# A nanobody interface with RadA

The target was the bacterial DNA repair protein RadA, in a sequence that may represent a single domain: MLSSSEDIAISPRIAFSAEVGLSGEIRPVTRIEQRISEAEKMGFEEILISKYNLKGLDKSRYKAIRINAVSKVEEVFQHLFA

The starting nanobody, numbered sequentially rather than by an antibody scheme, was: DVQLVESGGGLVQPGGSLRLSCAASGRTFSRLIMGWFRQAPGKEREFVVAIDKDGEPFDAVSLEGRFTISRDNAKNTVYLQINSLRPEDTAVYYCASLRSSTNTVSIQDREWDYWGQGTLVTVSS

Predicted structure:
Amino acid sequence: MLSSSEDIAISPRIAFSAEVGLSGEIRPVTRIEQRISEAEKMGFEEILISKYNLKGLDKSRYKAIRINAVSKVEEVFQHLFA
Amino acid sequence: DVQLVESGGGLVQPGGSLRLSCAASGRTFSRLIMGWFRQAPGKEREFVVAIDKDGEPFDAVSLEGRFTISRDNAKNTVYLQINSLRPEDTAVYYCASLRSSTNTVSIQDREWDYWGQGTLVTVSS
């Protein structure tokens, strides 16, 4: 599931599911709810997603995983080292 | 600590507009991610929109661009402009803040640090 170019384990506890543009912008991916569900099943504590994947996302389905939105790649790095 | 006070709620007609305000007290407003949640009768509180420390909006696109967030750091205030109001927008609107070392925005209300008491928006003819 996290073997696609758009899904990355950025640490043992944190998944990342988005596309990164040439200027570092974070782009949405299809089927975001499936990707979040898979990350939760794999035991990740947190997933970072594009702010553009927030449309219609039903947060009540995800009790164990924290869902955080980002808009640019610098925010991902800041999150990892914070 | 941060105290948040919402204002601007009220009764509006469908198709109308309303501007909500959230005044923040405390020493660190510019370090806060600010956001709005809402709770309609019989529903769980849901994320509406947030604005990060750099003014970047994070919104639930399912709201079809009808909700616009902005912030004024000089006045320690965040605003929510609601346009093209519909009966399903009837809810208590809550201002919230998240103190974060990064600009990551949680959509889950349990992750937010400070909350206002809410302001009621009623949309009816």

Nothing was tested at the bench, so all structures and changes in binding described here are computational predictions.

## The CDR2 and CDR3 loops

The first trial, Phe58Met, replaced a ring in the binder's CDR2 that lay against the target's Lys51, Ala69 and Val70. Predicted affinity fell sharply, and the variant could not be placed reliably on the target. Methionine is also hydrophobic, but its flexible chain probably could not stand in for a broad, rigid ring.

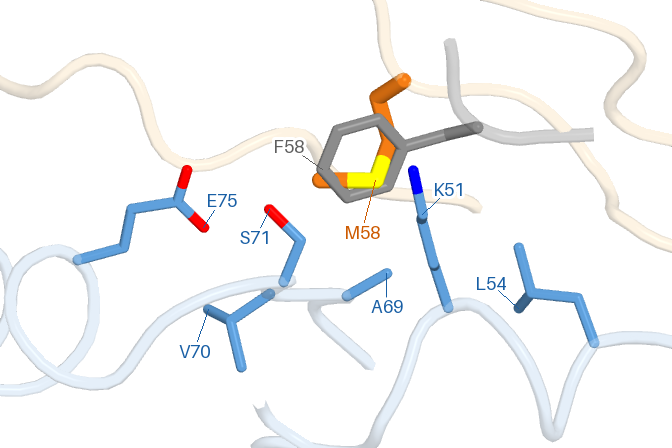
Phe58Met near the target's Lys51, Ala69 and Val70, with the old side chain in gray, the new one in orange and target residues in blue. Throughout, dashed lines are the polar contacts of just the one model drawn; some don't hold up in repeat predictions, and the text doesn't count them.

Ser106Pro altered a CDR3 residue that only grazed the target's Ile67 and Asn68. The variant ranked better and became the best design so far. Proline made equally little contact, and the binder's Thr102 lost touch with the target's His79, so the contacts did not explain the gain. Because proline restricts the backbone, it may have steadied the loop in its bound shape.

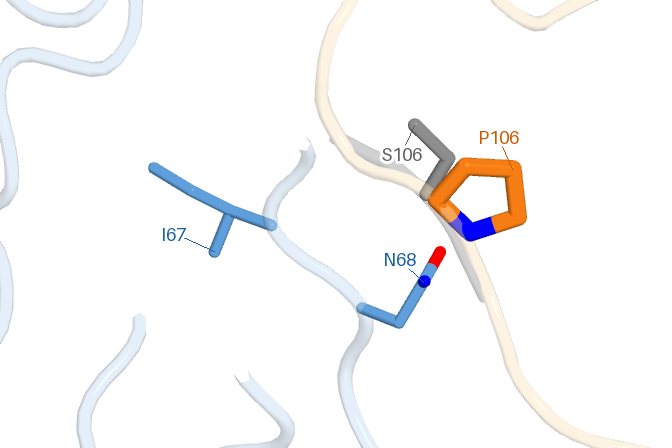
Ser106Pro beside the target's Ile67 and Asn68.

## CDR2 and the surface around the target's Lys51

Phe58Leu put a branched side chain in place of the ring touching the target's Lys51, Ala69 and Val70. The swap was predicted to diminish binding greatly. Leucine still reached Lys51 and Ala69 but missed Val70, and the binder's Glu56 and Pro57 lost their salt bridge and backbone hydrogen bond to Lys51. New framework contacts with the target's Tyr52 and Lys55 did not compensate. The ring may therefore have positioned its neighbours as well as covering surface.

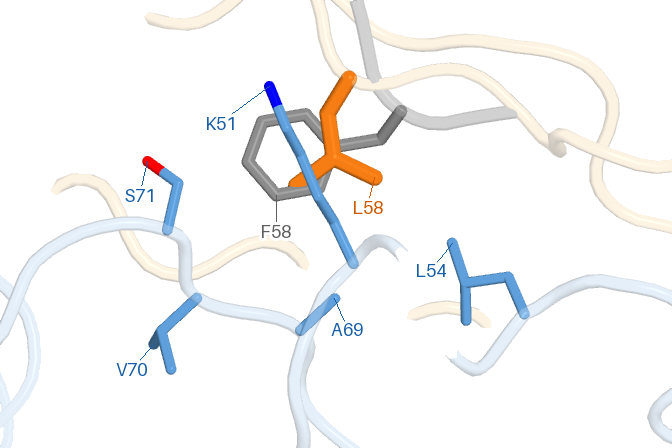
Phe58Leu with the target's Lys51, Ala69 and Val70.

Glu56Asp shortened the binder's acidic side chain that formed a salt bridge with the target's Lys51. Predicted binding was essentially unchanged, and glutamate stayed. Aspartate kept the bridge and added a hydrogen bond to the target's Ser71, but also came near the target's negatively charged Glu75. These effects may have cancelled, or both may have been minor.

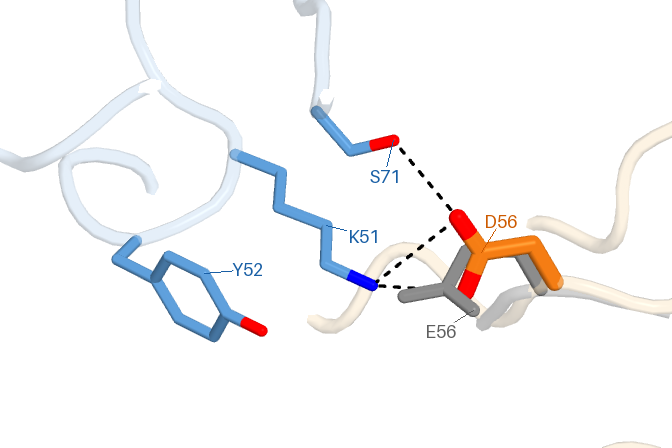
Glu56Asp near the target's Lys51, Tyr52 and Ser71.

In the next trial, Phe58Ile, a side chain branched close to the backbone replaced the ring over the target's Lys51, Ala69 and Val70. It ranked far worse. Of those partners, isoleucine touched only Lys51, suggesting that hydrophobic character was of little use without the shape to reach the others.

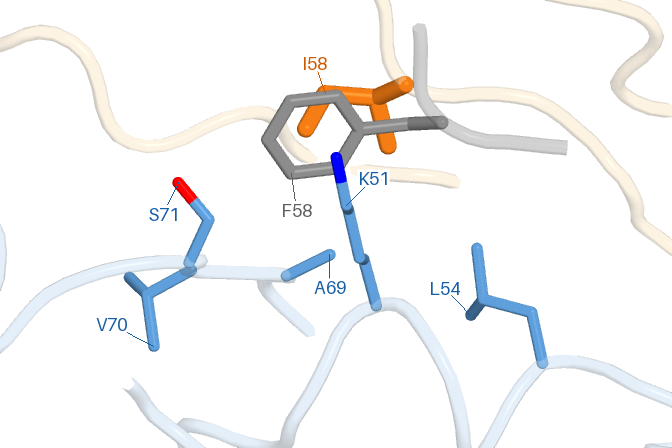
Phe58Ile facing the target's Lys51, Ala69 and Val70.

Pro57Asn changed a binder residue whose backbone was hydrogen-bonded to the target's Lys51. Predicted affinity held level, so proline was retained. Asparagine made the same bond, as might be expected of an interaction that uses the main chain.

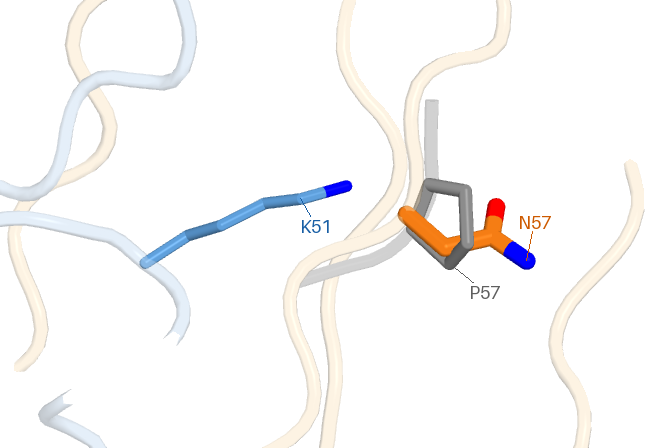
Pro57Asn next to the target's Lys51.

## CDR3 along the target's strand and helix

Thr104Val exchanged a hydroxyl for a methyl group on a binder residue that touched the target's Val70, Glu75 and His79 and was hydrogen-bonded to the histidine. Predicted affinity rose, and this became the best design so far, with Pro106 carried along. Valine gave up the hydrogen bond, kept the other contacts and also reached the target's Asn68. A nonpolar group probably suited the surface around Val70, since burying a hydroxyl means stripping away its water, a cost that a hydrogen bond does not always repay.

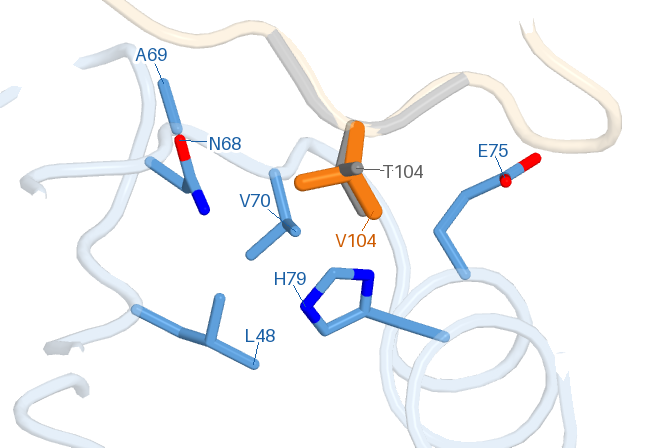
Thr104Val among the target's Asn68, Val70, Glu75 and His79.

Gln108Leu removed a binder amide that was hydrogen-bonded to the target's backbone at Tyr62, Ile65 and Ile67, from a residue that also rested against Lys59, Arg66 and Ile67. Predicted binding was reduced. Leucine touched only Lys59, and the binder's Arg110 lost its own bond to the backbone of Ile65. Exposed backbone groups need polar partners, which likely explains why a hydrocarbon side chain served poorly.

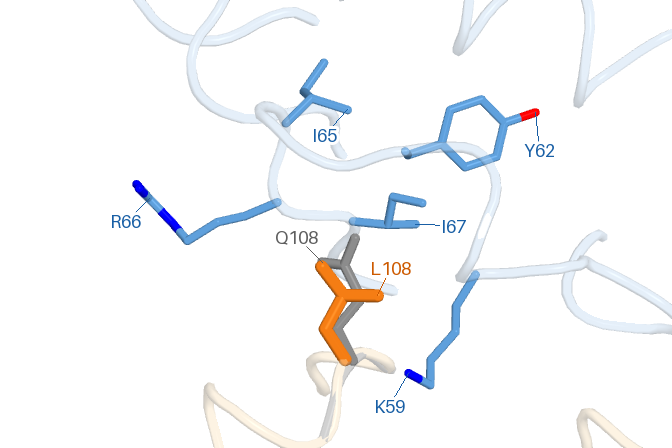
Gln108Leu with the target's Lys59, Tyr62, Ile65, Arg66 and Ile67.

Ile107Phe enlarged a binder side chain that sat against the target's Leu54, Lys59 and Ile67, at a position paired with Ile67 through a backbone hydrogen bond. The variant ranked about the same and was not adopted. Phenylalanine preserved the bond and traded contact with Lys59 for the target's Leu57. This largely hydrophobic patch apparently accepted either shape.

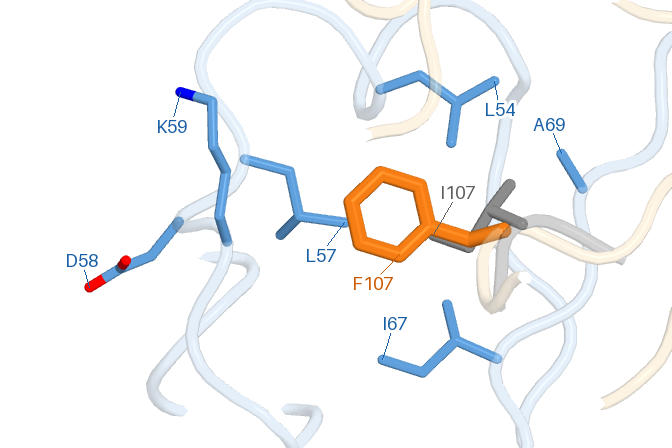
Ile107Phe against the target's Leu54, Leu57, Lys59 and Ile67.

Thr102Ser trimmed a methyl group from a binder residue touching Gln78 in the target's helix. With predicted binding unchanged, threonine remained. Serine instead met the target's His79 and formed a hydrogen bond with it, while the binder's Val104 lost contact with the target's Glu75. One modest set of interactions seemed to have replaced another.

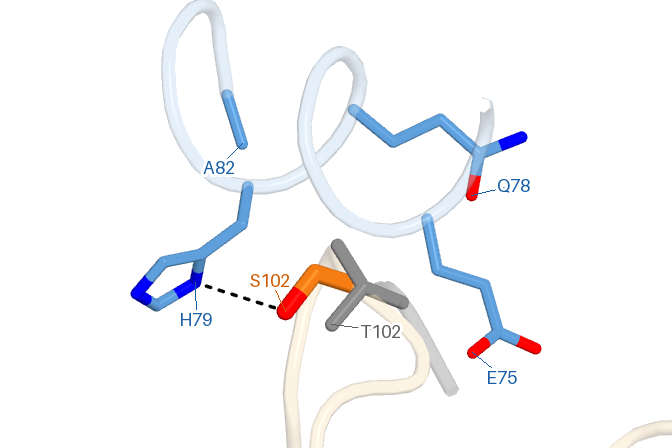
Thr102Ser beside the target's Gln78 and His79.

Val105Tyr placed a large aromatic side chain where the binder's backbone was hydrogen-bonded to that of the target's Ala69. Predicted affinity fell steeply. The bond survived and tyrosine added contact with Ala69, but the binder's Pro57, Ala60 and Leu63 lost their interactions with the target's Lys51, Leu54 and Lys55, respectively. The added bulk plausibly pushed that stretch of the nanobody away from the target.

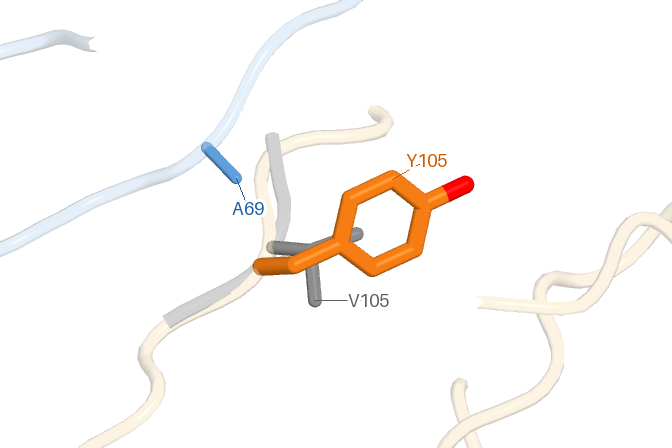
Val105Tyr next to the target's Ala69.

Glu111His took the negative charge from a binder residue lying against the target's Arg66. Predicted affinity hardly moved, and the swap was set aside. Histidine also leaned on Arg66; nearby, the binder's Gln108 lost contact with that arginine and its Arg110 gained contact with the target's Lys63. Glutamate had formed no salt bridge here, which may be why its charge was dispensable.

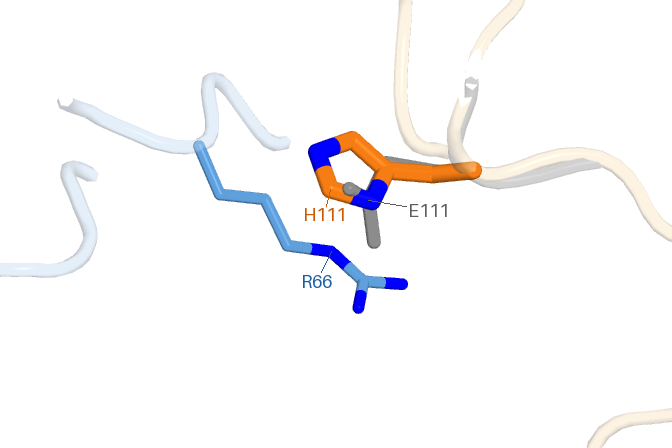
Glu111His alongside the target's Arg66.

Asn103His introduced a ring at a binder position that touched Glu75 in the target's helix. The swap was predicted to boost binding, and it joined Val104 and Pro106 in the best design so far. Histidine lay against the target's Gln78 instead and formed a hydrogen bond with it. Elsewhere, the binder's Asp54 gained a salt bridge to the target's Lys72 and its Phe58 reached Ser71, although Leu63, Thr102 and Val104 of the binder each shed contact. The gain may have come from the polar ring, from this wider resettling, or from both.

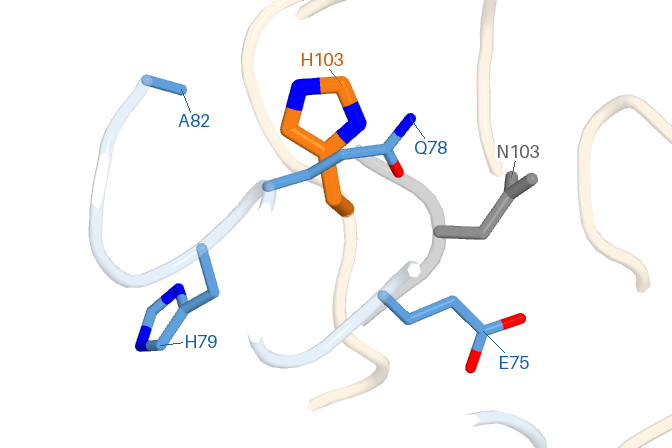
Asn103His near the target's Glu75, Gln78 and His79.

## Side chains facing the target's Lys51, Leu54 and Gln78

Phe58Gln substituted a polar amide for the binder's ring, which now covered the target's Lys51, Ala69, Val70 and Ser71. Predicted binding was severely reduced, and no dependable bound arrangement emerged. Like methionine, leucine and isoleucine, glutamine lacks a flat aromatic face, the likeliest common reason for their losses.

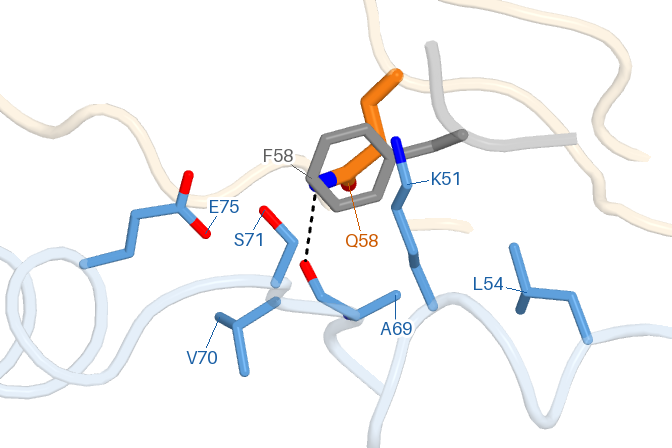
Phe58Gln with the target's Lys51, Ala69, Val70 and Ser71.

Glu56Ser removed the binder carboxylate that formed a salt bridge with the target's Lys51. The design ranked much as before, and glutamate was kept. Serine only brushed the lysine. Together with the aspartate trial, this suggested that the bridge contributed little, as is common for charge pairs open to water.

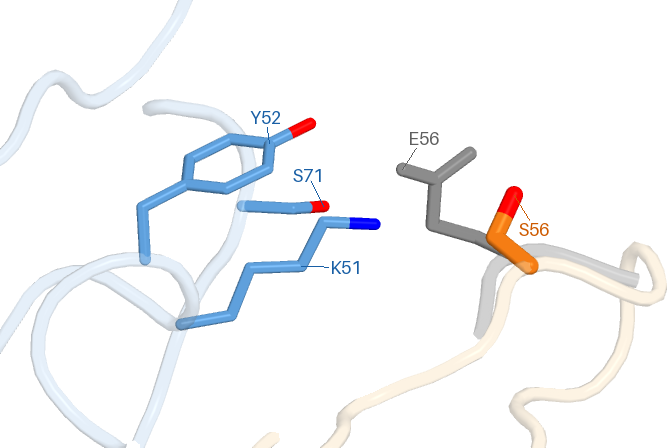
Glu56Ser near the target's Lys51, Tyr52 and Ser71.

Ile107Glu brought a negative charge to the binder position then nestled among the target's Leu54, Leu57, Lys59 and Ile67. Predicted affinity fell drastically, and the binding geometry became too uncertain to read contacts from. Despite the nearby lysine, burying a carboxylate among leucine and isoleucine side chains was probably costly, whereas nonpolar phenylalanine had been tolerated.

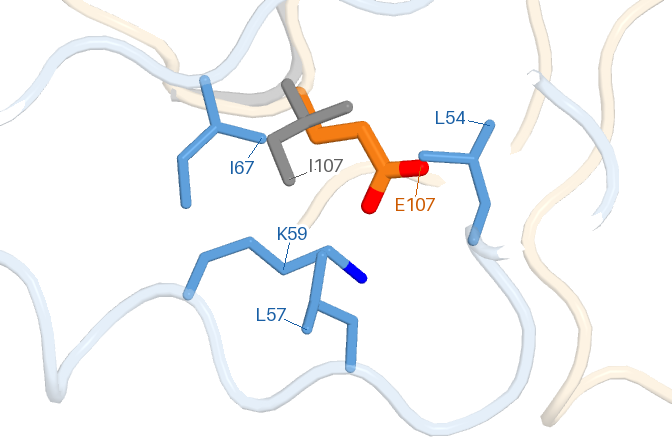
Ile107Glu, with the variant laid onto the earlier design's pose, among the target's Leu54, Leu57, Lys59 and Ile67.

His103Leu replaced the binder's ring that touched and was hydrogen-bonded to the target's Gln78. This swap was predicted to diminish binding. Leucine stayed against Gln78 but could not make the bond. Since asparagine had also ranked below histidine, the position seemed to reward enough reach to meet Gln78 combined with a polar group to engage it.

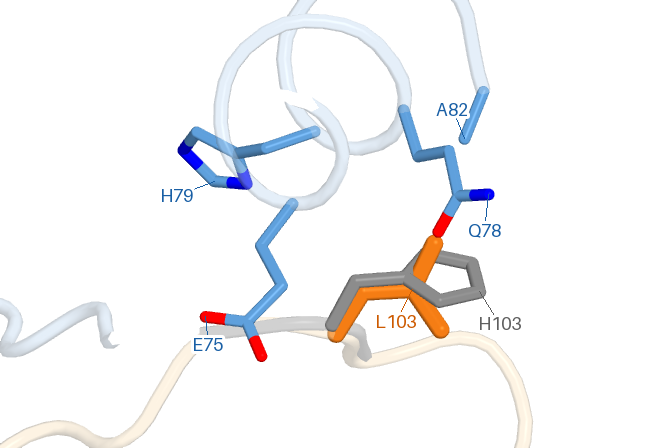
His103Leu beside the target's Glu75, Gln78 and His79.

## The interface as a whole

The best design overall carried Asn103His + Thr104Val + Ser106Pro, all in CDR3. It ranked far better than the starting nanobody, and its interface was modelled with confidence.

Its sequence was: DVQLVESGGGLVQPGGSLRLSCAASGRTFSRLIMGWFRQAPGKEREFVVAIDKDGEPFDAVSLEGRFTISRDNAKNTVYLQINSLRPEDTAVYYCASLRSSTHVVPIQDREWDYWGQGTLVTVSS

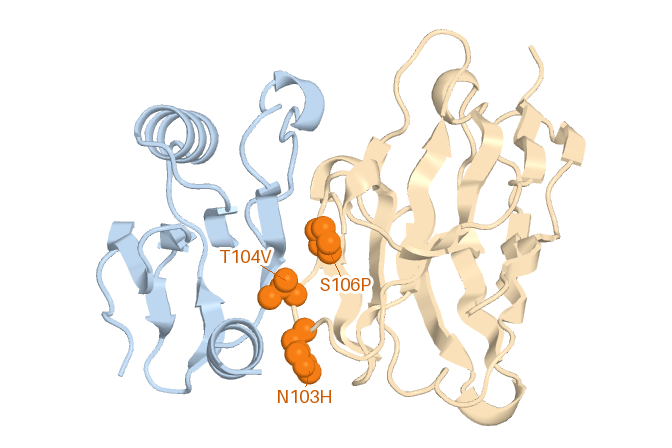
The whole final complex, with the target in pale blue, the binder in pale orange and the side chains that differ from the start as orange spheres.

The predictions favored a CDR3 that ran along the target's strand, with backbone hydrogen bonds from binder positions 105 and 107 to the target's Ala69 and Ile67. Within that loop, they favored compact valine at 105, proline at 106, a sizeable hydrophobic side chain at 107 for the patch around the target's Leu54, Leu57 and Ile67, and glutamine at 108 to satisfy the target's exposed backbone. Toward the helix, nonpolar valine was preferred at 104, against the target's Val70 and His79, and hydrogen-bonding histidine at 103, against its Gln78. In CDR2, Phe58 over the target's Lys51, Ala69 and Val70 outranked every replacement, though no other aromatic residue was tried.

Binder positions 56, 57, 102 and 111 tolerated the swaps made there without a predicted gain. The changes to avoid, by these predictions, were loss of the ring at 58, aromatic bulk at 105, a negative charge at 107, and a purely hydrocarbon side chain at 103 or 108.